The target is a thioredoxin-like fold domain-containing protein from Frankiales bacterium: MPDRSGSGQRLTVLVSGDCPGCGTARSVAADVARALPAVEVEVVDVDLHGVPSGLAFVGTPTYVLDDRVVSLGNPRAEDLVTLIDGARR

The starting antibody Fv, with heavy and light chains each numbered sequentially: VH: QVQLVQSGAEVKKPGSSVKVSCKASGDTFSKGAISWVRQAPGQGLEWMGGILPAFGTTNYAPKFQDTVTITADKSTNTVYMEMRSLRSEDTAVYYCASSADEFMIFPAFYPWGQGTLVTVSS VL: QSALTQPASVSGSPGQSITISCTGTSSDFGGFNGVSWYQQHPGKAPKLMIFDDSKRASGVSNRFSGSKSGNTASLTISGLQVEDEADYYCSSIALDTLTLVFGGGTKLTVL

Predicted structure:
């Protein structure tokens, strides 16, 4: 049985308050959300929420597709969209 | 402008432990990771592990997981690497290195400490 | 466990161009994680030359360039000079384990 979302992927973008490049990361996250409305995009501030379990030493910004790190640092939004769209099929 | 200054050379006997310090000037601790890399005489570079001092989180290469502990003291901007159960093949220069700022957080190390020679012999 | 493969040595004459290769697996190079290159002269700490595949570190001559295609990264040094004689290391992160790996190093000799 497919899950309720069907093709639901989650992109999690880890950021922090004093992070070079995290302003860009928030923009990349917004661009992905706009380009792929079916993908759940979440920006997580590690200063507020801590570093997620299993990702203790990746720093910020970090991009996680489902449970897999796909970028350390900022990719181009269109390249990330291509990667996510390709992973769907 | 950040500098990393390491503690001095050490001579150790097999089976003992060593603790090497790495003191950062400036705001290195608020911006990224400190890694430890060793180099045995005539050999290449080997990543041992690292710490994100702002969060206190660590990661280790599997080879070092059981014998190395990396800690940070934010009040003194100092990172420590302790290696236990030393063997003669642990004779090497040990470097700390920063992976902060506009570089990729892990794969780009700048600056590097001056290195600390640890000699393990009977 | 990822391993990056470099030739043990390369050589060139002053004024020539040389290329040092660094071959990894898709887990080493398959994500958006950049390859870095370091120069190390004897008795000195490594110096960052290239990061994120092709970006020069501050103060590094434009004679140094980097590229990556598939699972192979390359460092090219043009207009070779005697002071370029050193050991060169590539590095990357294995994204499946979040561990950093170095290549075995390449000794560049300038004849």
């Amino acid at each position: 049985m497919p899950d309720r979302s069907g093709s639901g992927q989650r992109l999690t973008v880890l950021v922090s308050g004093d992070c070079p490049g995290c302003g860009t990361a928030r923009s990349v996250a917004a661009d992905v959300a706009r380009a792929l409305p079916a993908v759940e995009v979440e920006v997580v501030d590690v200063d507020l929420h801590g570093v997620p379990s299993g990702l203790a030493f990746v720093g910020t910004p970090t991009y996680v597709l489902d449970d897999r790190v796909v970028s350390l640092g900022n990719p181009r939004a269109e390249d990330l969209v291509t990667l996510i769209d390709g992973a769907r099929r | 402008q950040v500098q990393l200054v390491q503690s001095g050379a050490e001579v150790k006997k097999p089976g003992s432990s060593v603790k090497v310090s790495c003191k950062a000037s400036g705001d290195t601790f608020s911006k990224g990771a400190i890694s430890w890399v060793r180099q045995a005489p005539g050999q290449g570079l080997e990543w041992m592990g690292g710490i994100l001092p702002a969060f206190g989180t660590t990661n280790y290469a599997p080879k070092f997981q059981d014998t190395v502990t990396i800690t940070a003291d934010k009040s003194t901007n100092t990172v420590y690497m302790e290696m236990r159960s030393l063997r003669s093949e642990d004779t090497a220069v040990y470097y700390c290195a920063s992976s902060a700022d506009e570089f990729m957080i892990f794969p780009a190390f700048y600056p590097w400490g001056q290195g600390t020679l640890v000699t393990v012999s009977s | 466990q990822s391993a990056l493969t470099q030739p043990a040595s390369v050589s060139g004459s002053p004024g020539q161009s040389i290329t040092i290769s660094c071959t990894g697996t898709s887990s080493d190079f398959g994500g958006f994680n950049g390859v870095s290159w370091y120069q190390q002269h004897p008795g000195k700490a490594p110096k960052l030359m290239i990061f994120d595949d092709s970006k020069r570190a501050s103060g590094v001559s434009n004679r140094f360039s980097g590229s990556k295609s598939g699972n192979t990264a390359s460092l090219t040094i043009s207009g070779l000079q005697v002071e370029d004689e050193a050991d060169y290391y590539c590095s990357s992160i294995a994204l499946d384990t979040l561990t950093l790996v170095f290549g075995g190093g390449t000794k560049l000799t300038v004849l």

All structures and binding effects here come from computation, not laboratory measurement.

## Heavy 52 and 55

What happens to affinity with heavy L52I/F55M? Heavy Leu52 rests against target Phe57 and Gly59, and heavy Phe55 against target Val46.

Prediction: Affinity holds steady, and the starting design remains the running best. Heavy Ile52 only grazes the target, but heavy Met55 reaches target Phe57 and light Asn33 engages target Leu72, perhaps compensating.

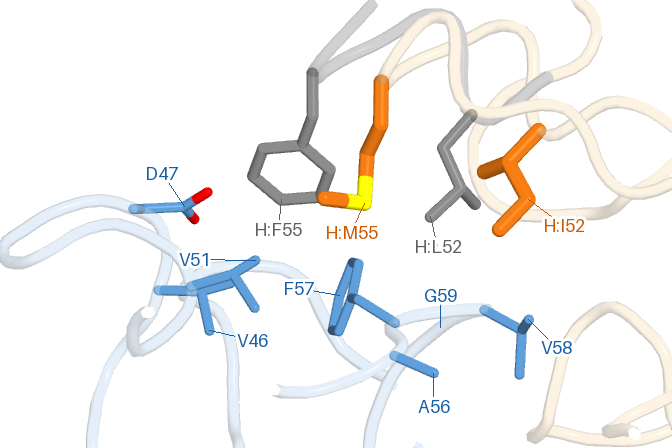
Heavy L52I/F55M near target Val46, Phe57 and Gly59, with old side chains gray, new ones orange and target residues blue. Only one of the repeated predictions is pictured each time, with dashes for its possible hydrogen bonds; a bond that most other predictions lack is treated as absent in the text.

## Heavy 52 and light 32

Is heavy L52V/light F32E positive, negative or null for affinity? Heavy Leu52 touches target Phe57 and Gly59. Light Phe32 lies against target Ser71, Pro75, Asp79, Leu80 and Leu83, its backbone hydrogen-bonding to target Val70, Ser71 and Leu72.

Prediction: Negative, most likely, so the variant is dropped. No reliable pose emerges. Glutamate probably suits this largely hydrophobic patch poorly, especially beside target Asp79, though the smaller valine may contribute.

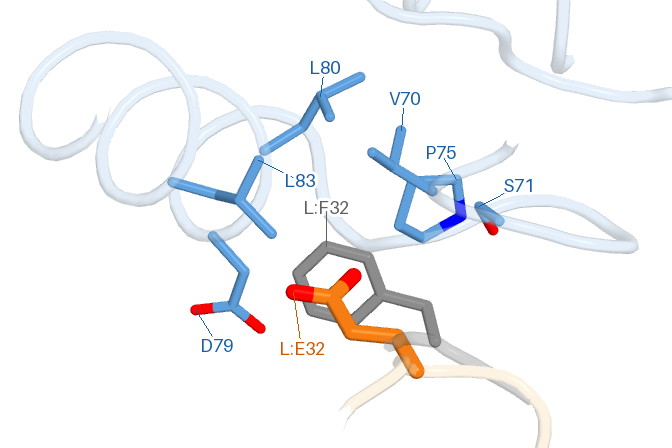
Light F32E, overlaid on the earlier pose, near target Pro75, Asp79, Leu80 and Leu83.

## Heavy 55 and light 98

True or false: heavy F55I/light L98G weakens binding. Heavy Phe55 contacts target Val46, and light Leu98 meets target Val58 and Val69.

Prediction: True, by a wide margin, and the running best stands. The binder cannot be placed confidently. Glycine removes a hydrophobic side chain and loosens the backbone, a plausible cause, although both substitutions could matter.

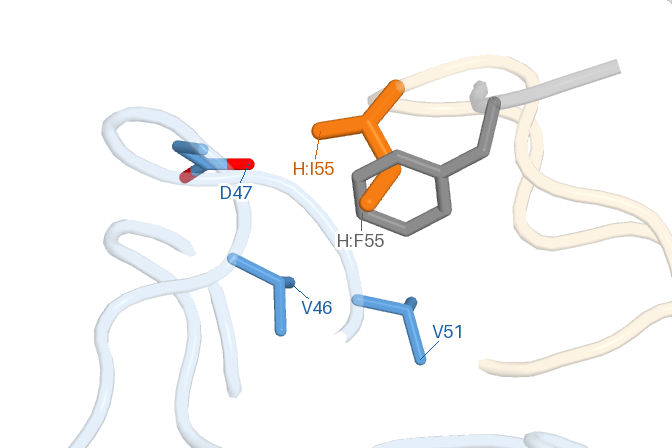
Heavy F55I near target Val46, Asp47 and Val51.

## Heavy 59 and light 98

How does affinity respond to heavy N59E/light L98D? Heavy Asn59 leans on target Phe57, and light Leu98 on target Val58 and Val69.

Prediction: Affinity falls sharply, so neither is kept. The binding arrangement becomes uncertain. Both substitutions put carboxylates against nonpolar groups, where shedding water is probably too costly.

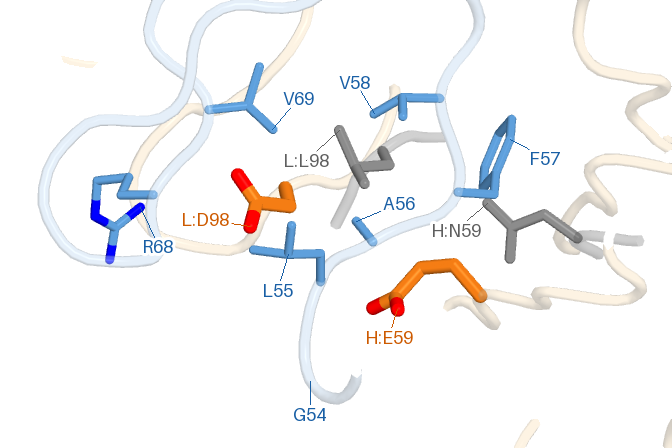
Heavy N59E/light L98D near target Phe57, Val58 and Val69.

## Heavy 106 and light 93

How does heavy F106I/light I93W rate for affinity? Heavy Phe106 touches target Val58, and light Ile93 touches target Leu72.

Prediction: Null, most likely, leaving the running best unchanged. Heavy Ile106 has no lasting contact, while light Trp93 spans target Val58 and Leu72. The larger ring may simply replace the lost packing.

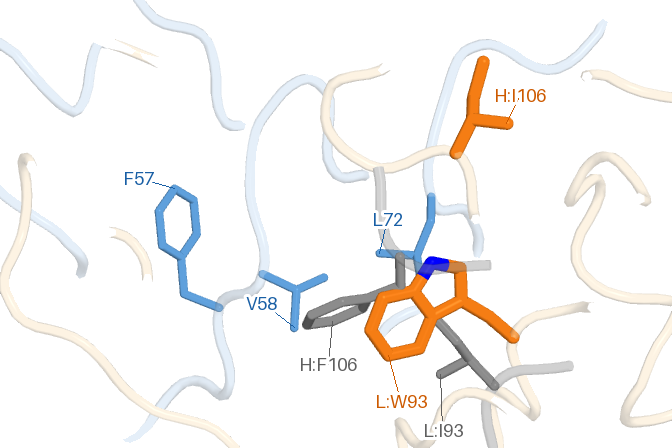
Heavy F106I/light I93W near target Phe57, Val58 and Leu72.

## Heavy 35 and light 98

True or false: heavy S35D/light L98A lowers affinity. Heavy Ser35 has no stable target contact, while light Leu98 sits against target Val58 and Val69.

Prediction: True, and the variant is set aside. No dependable pose results. Alanine may be too short to cover the valines, though the added charge could also interfere.

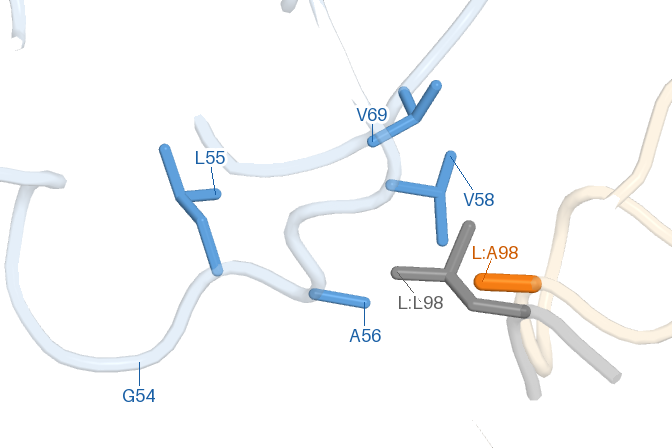
Light L98A near target Val58 and Val69.

## Heavy 30 and light 95

What does heavy S30A/light L95D do to affinity? Heavy Ser30 makes no consistent contact, and light Leu95 covers target Val69, Val70 and Leu72.

Prediction: Affinity falls, and the running best stays. The binder's position is unresolved. Aspartate against this hydrophobic strand is the likelier culprit.

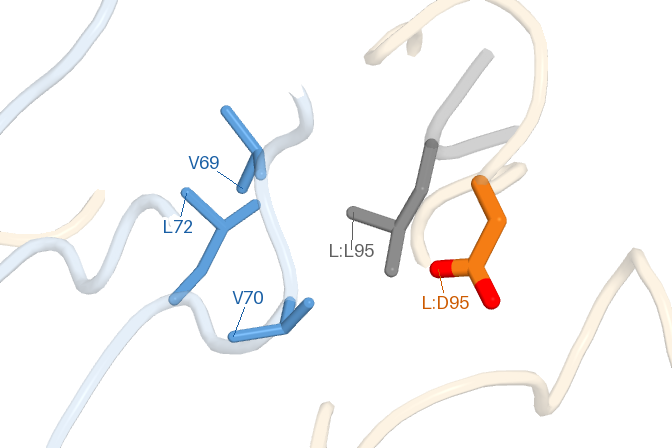
Light L95D near target Val69, Val70 and Leu72.

## Light 32 and 95

Rate light F32I/L95F for affinity. Light Phe32 covers the patch around target Leu80, and light Leu95 lies along target Val69, Val70 and Leu72.

Prediction: Null, most likely, so neither carries forward. Light Ile32 keeps most of the packing and the backbone hydrogen bond to target Val70. Light Phe95 retains both target valines but loses Leu72. These sites seem to accept different hydrophobic shapes.

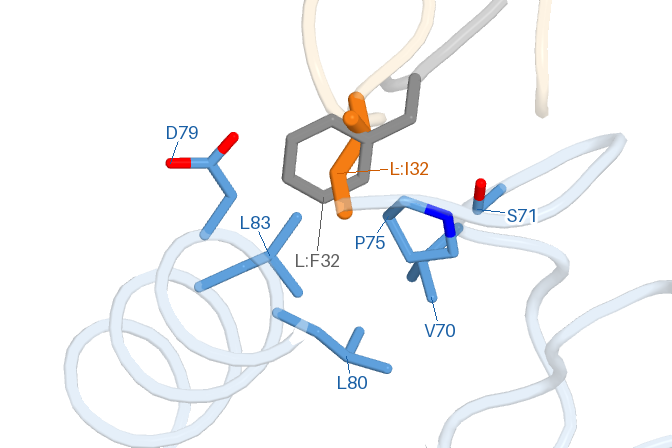
Light F32I near target Val70, Pro75, Leu80 and Leu83.

## Heavy 101 and light 32

True or false: heavy D101S/light F32L makes a weaker binder. Heavy Asp101 has no regular target partner, while light Phe32 packs from target Ser71 across to Leu83.

Prediction: False; binding barely shifts, and the starting design remains the running best. Heavy Ser101 stays unengaged. Light Leu32 preserves the packing and the hydrogen bond to target Val70, suggesting an aromatic ring is optional here.

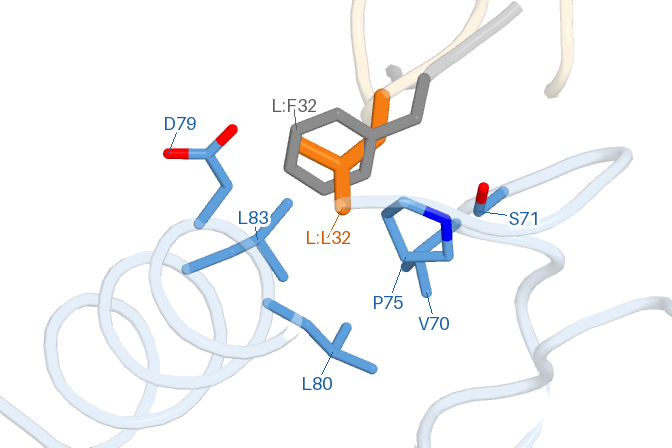
Light F32L near target Val70, Pro75, Leu80 and Leu83.

## Heavy 52 and 103

Where does affinity go with heavy L52F/F103H? Heavy Leu52 meets target Phe57 and Gly59, while heavy Phe103 has no persistent contact.

Prediction: Affinity rises, making this the running best. Heavy Phe52 adds target Val58, and neighboring heavy Phe55 gains target Ser16, Gly59 and Thr60. Heavy His103 remains uninvolved. A flat ring plausibly fits the backbone exposed around target Gly59, though the pairing leaves credit uncertain.

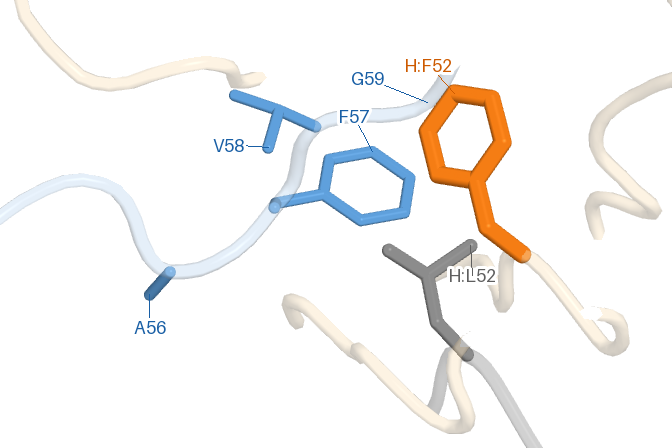
Heavy L52F near target Phe57, Val58 and Gly59.

## Heavy 31 and 50

Is heavy K31F/G50R positive, negative or null for affinity? In the running best, heavy Lys31 touches target Pro20, and heavy Gly50 skims target Phe57.

Prediction: Negative, most likely, so both are discarded. Heavy Phe31 still meets target Pro20, and heavy Arg50 just brushes target Val58. Heavy Phe55 loses target Gly59 and Thr60, and heavy Thr57 loses its hydrogen bond to the target Val58 backbone. Arginine's bulk may displace this loop.

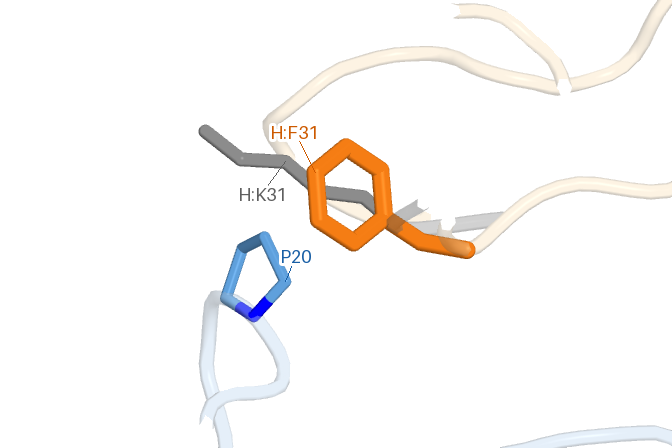
Heavy K31F beside target Pro20.

## Heavy 31 and 106

True or false: heavy K31Y/F106L weakens binding. Heavy Lys31 rests on target Pro20, and heavy Phe106 now contacts target Leu72.

Prediction: False, binding strengthens, and this becomes the running best. Heavy Tyr31 covers target Cys19 as well as Pro20. Heavy Leu106 turns to target Phe57, joined by heavy Ala33 and Trp47. Enclosing that ring and broadening the proline contact may both help.

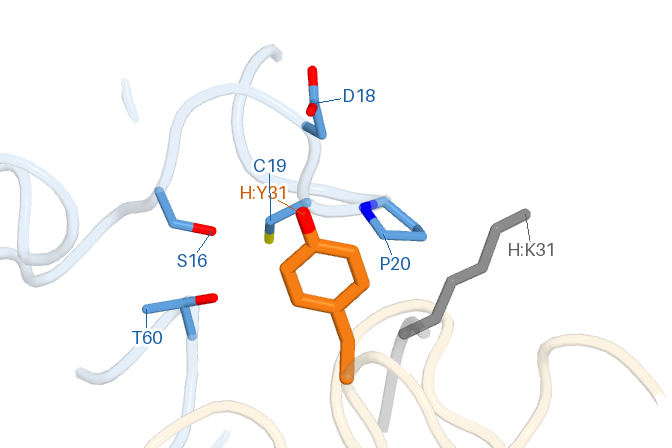
Heavy K31Y near target Cys19 and Pro20.

## Heavy 55 and light 98 again

What happens to affinity with heavy F55Y/light L98R? Heavy Phe55 nestles among target Ser16, Val46, Gly59 and Thr60. Light Leu98 now touches target Phe57 and Val69.

Prediction: Affinity falls steeply, and the running best holds. No convincing pose appears. Arginine brings charge to a nonpolar site, a likely liability, though tyrosine's hydroxyl could also cost something.

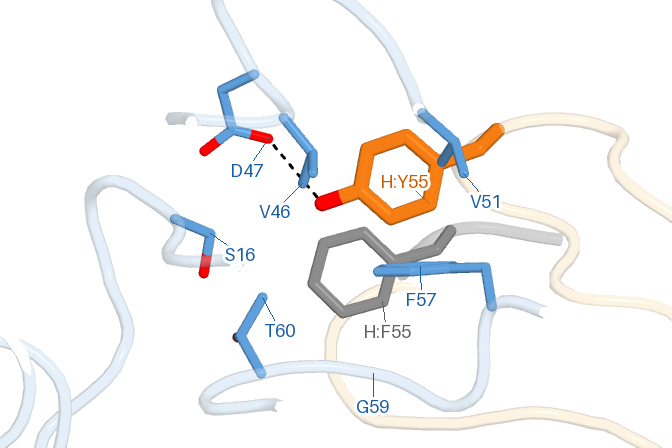
Heavy F55Y near target Ser16, Val46, Gly59 and Thr60.

## Heavy 55 and light 33

Rate heavy F55Y/light N33D for affinity. Heavy Phe55 occupies the same site by target Val46, while light Asn33 contacts target Leu72 and hydrogen-bonds to its backbone.

Prediction: Negative, most likely, so neither is retained. Heavy Tyr55 hydrogen-bonds to target Asp47 but trades Ser16, Gly59 and Thr60 for Val51 and Phe57. Light Asp33, lacking a side-chain donor, loses its hydrogen bond. Either could explain the decline. Since tyrosine permits a pose here, light Arg98 probably drove the previous, larger loss.

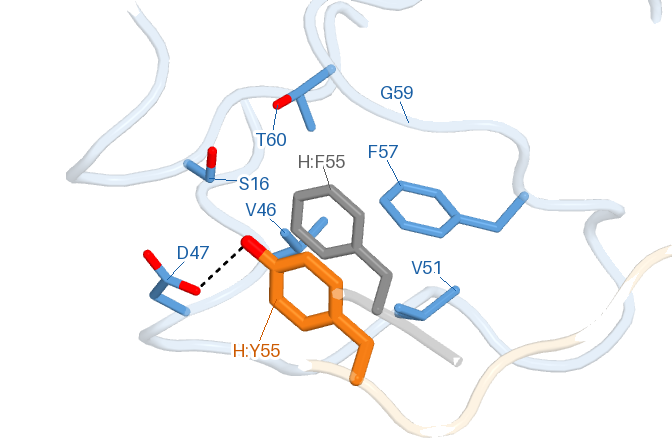
Heavy F55Y near target Val46, Asp47, Val51 and Phe57.

## Heavy 58 and light 98

True or false: heavy T58Y/light L98K reduces affinity. Heavy Thr58 only grazes target Ala56 and Phe57, while light Leu98 presses on target Phe57 and Val69.

Prediction: True, and greatly, so the running best is unchanged. The complex has no trustworthy arrangement. Tyrosine's role is unclear, but lysine fits the pattern of charge faring poorly at light 98.

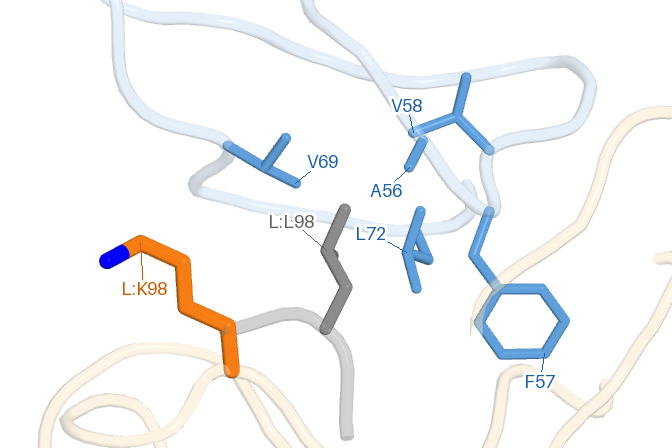
Light L98K, overlaid on the earlier pose, near target Phe57 and Val69.

## Heavy 54 and 56

How does affinity respond to heavy A54K/G56D? Neither heavy Ala54 nor heavy Gly56 consistently touches the target.

Prediction: Affinity rises, and the variant becomes the running best. Heavy Lys54 forms a salt bridge with target Asp47, and heavy Ile105 picks up target Leu72. Heavy Asp56 finds no steady partner. The charge pair is the likeliest explanation, though it is not tested alone.

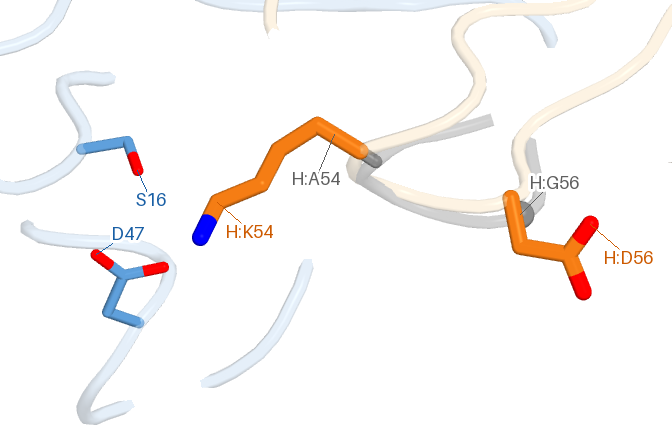
Heavy A54K/G56D near target Ser16 and Asp47.

## What this target wants

The best design overall carries heavy K31Y/L52F/A54K/G56D/F103H/F106L and the original light chain: VH: QVQLVQSGAEVKKPGSSVKVSCKASGDTFSYGAISWVRQAPGQGLEWMGGIFPKFDTTNYAPKFQDTVTITADKSTNTVYMEMRSLRSEDTAVYYCASSADEHMILPAFYPWGQGTLVTVSS VL: QSALTQPASVSGSPGQSITISCTGTSSDFGGFNGVSWYQQHPGKAPKLMIFDDSKRASGVSNRFSGSKSGNTASLTISGLQVEDEADYYCSSIALDTLTLVFGGGTKLTVL

It is predicted to bind far better than the start, with moderate confidence in the modelled interface.

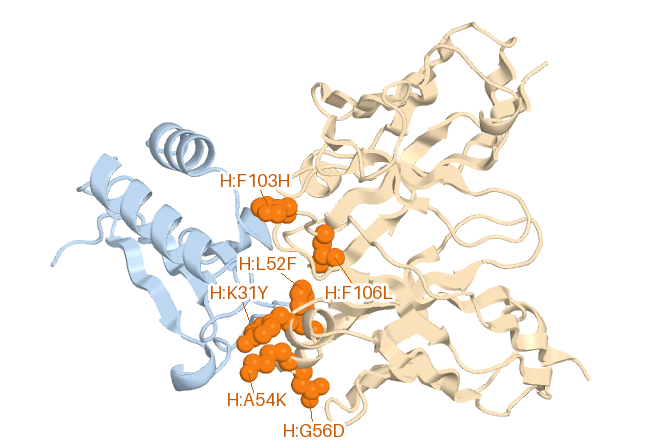
The final complex, with the target pale blue, the binder pale orange and changed side chains as orange spheres.

The predictions favor hydrophobic coverage of target Phe57 and its loop, with phenylalanine at heavy 52 and 55 and leucine at heavy 106 and light 98. At the edges, they favor heavy Tyr31 over target Cys19 and Pro20, and heavy Lys54 opposite target Asp47. The improvements all come in pairs, so individual contributions remain inferred.

Along target Val69 to Leu72 and the patch around Leu80, they favor sizable nonpolar side chains: phenylalanine, leucine or isoleucine at light 32, and leucine or phenylalanine at light 95. Light Asn33 supplies a hydrogen bond to the target backbone.

They disfavor variants with acids at light 32, 33 or 95, arginine at heavy 50, or tyrosine at heavy 55. The most consistent warning concerns light Leu98: every variant that shrinks or charges it is predicted to bind worse.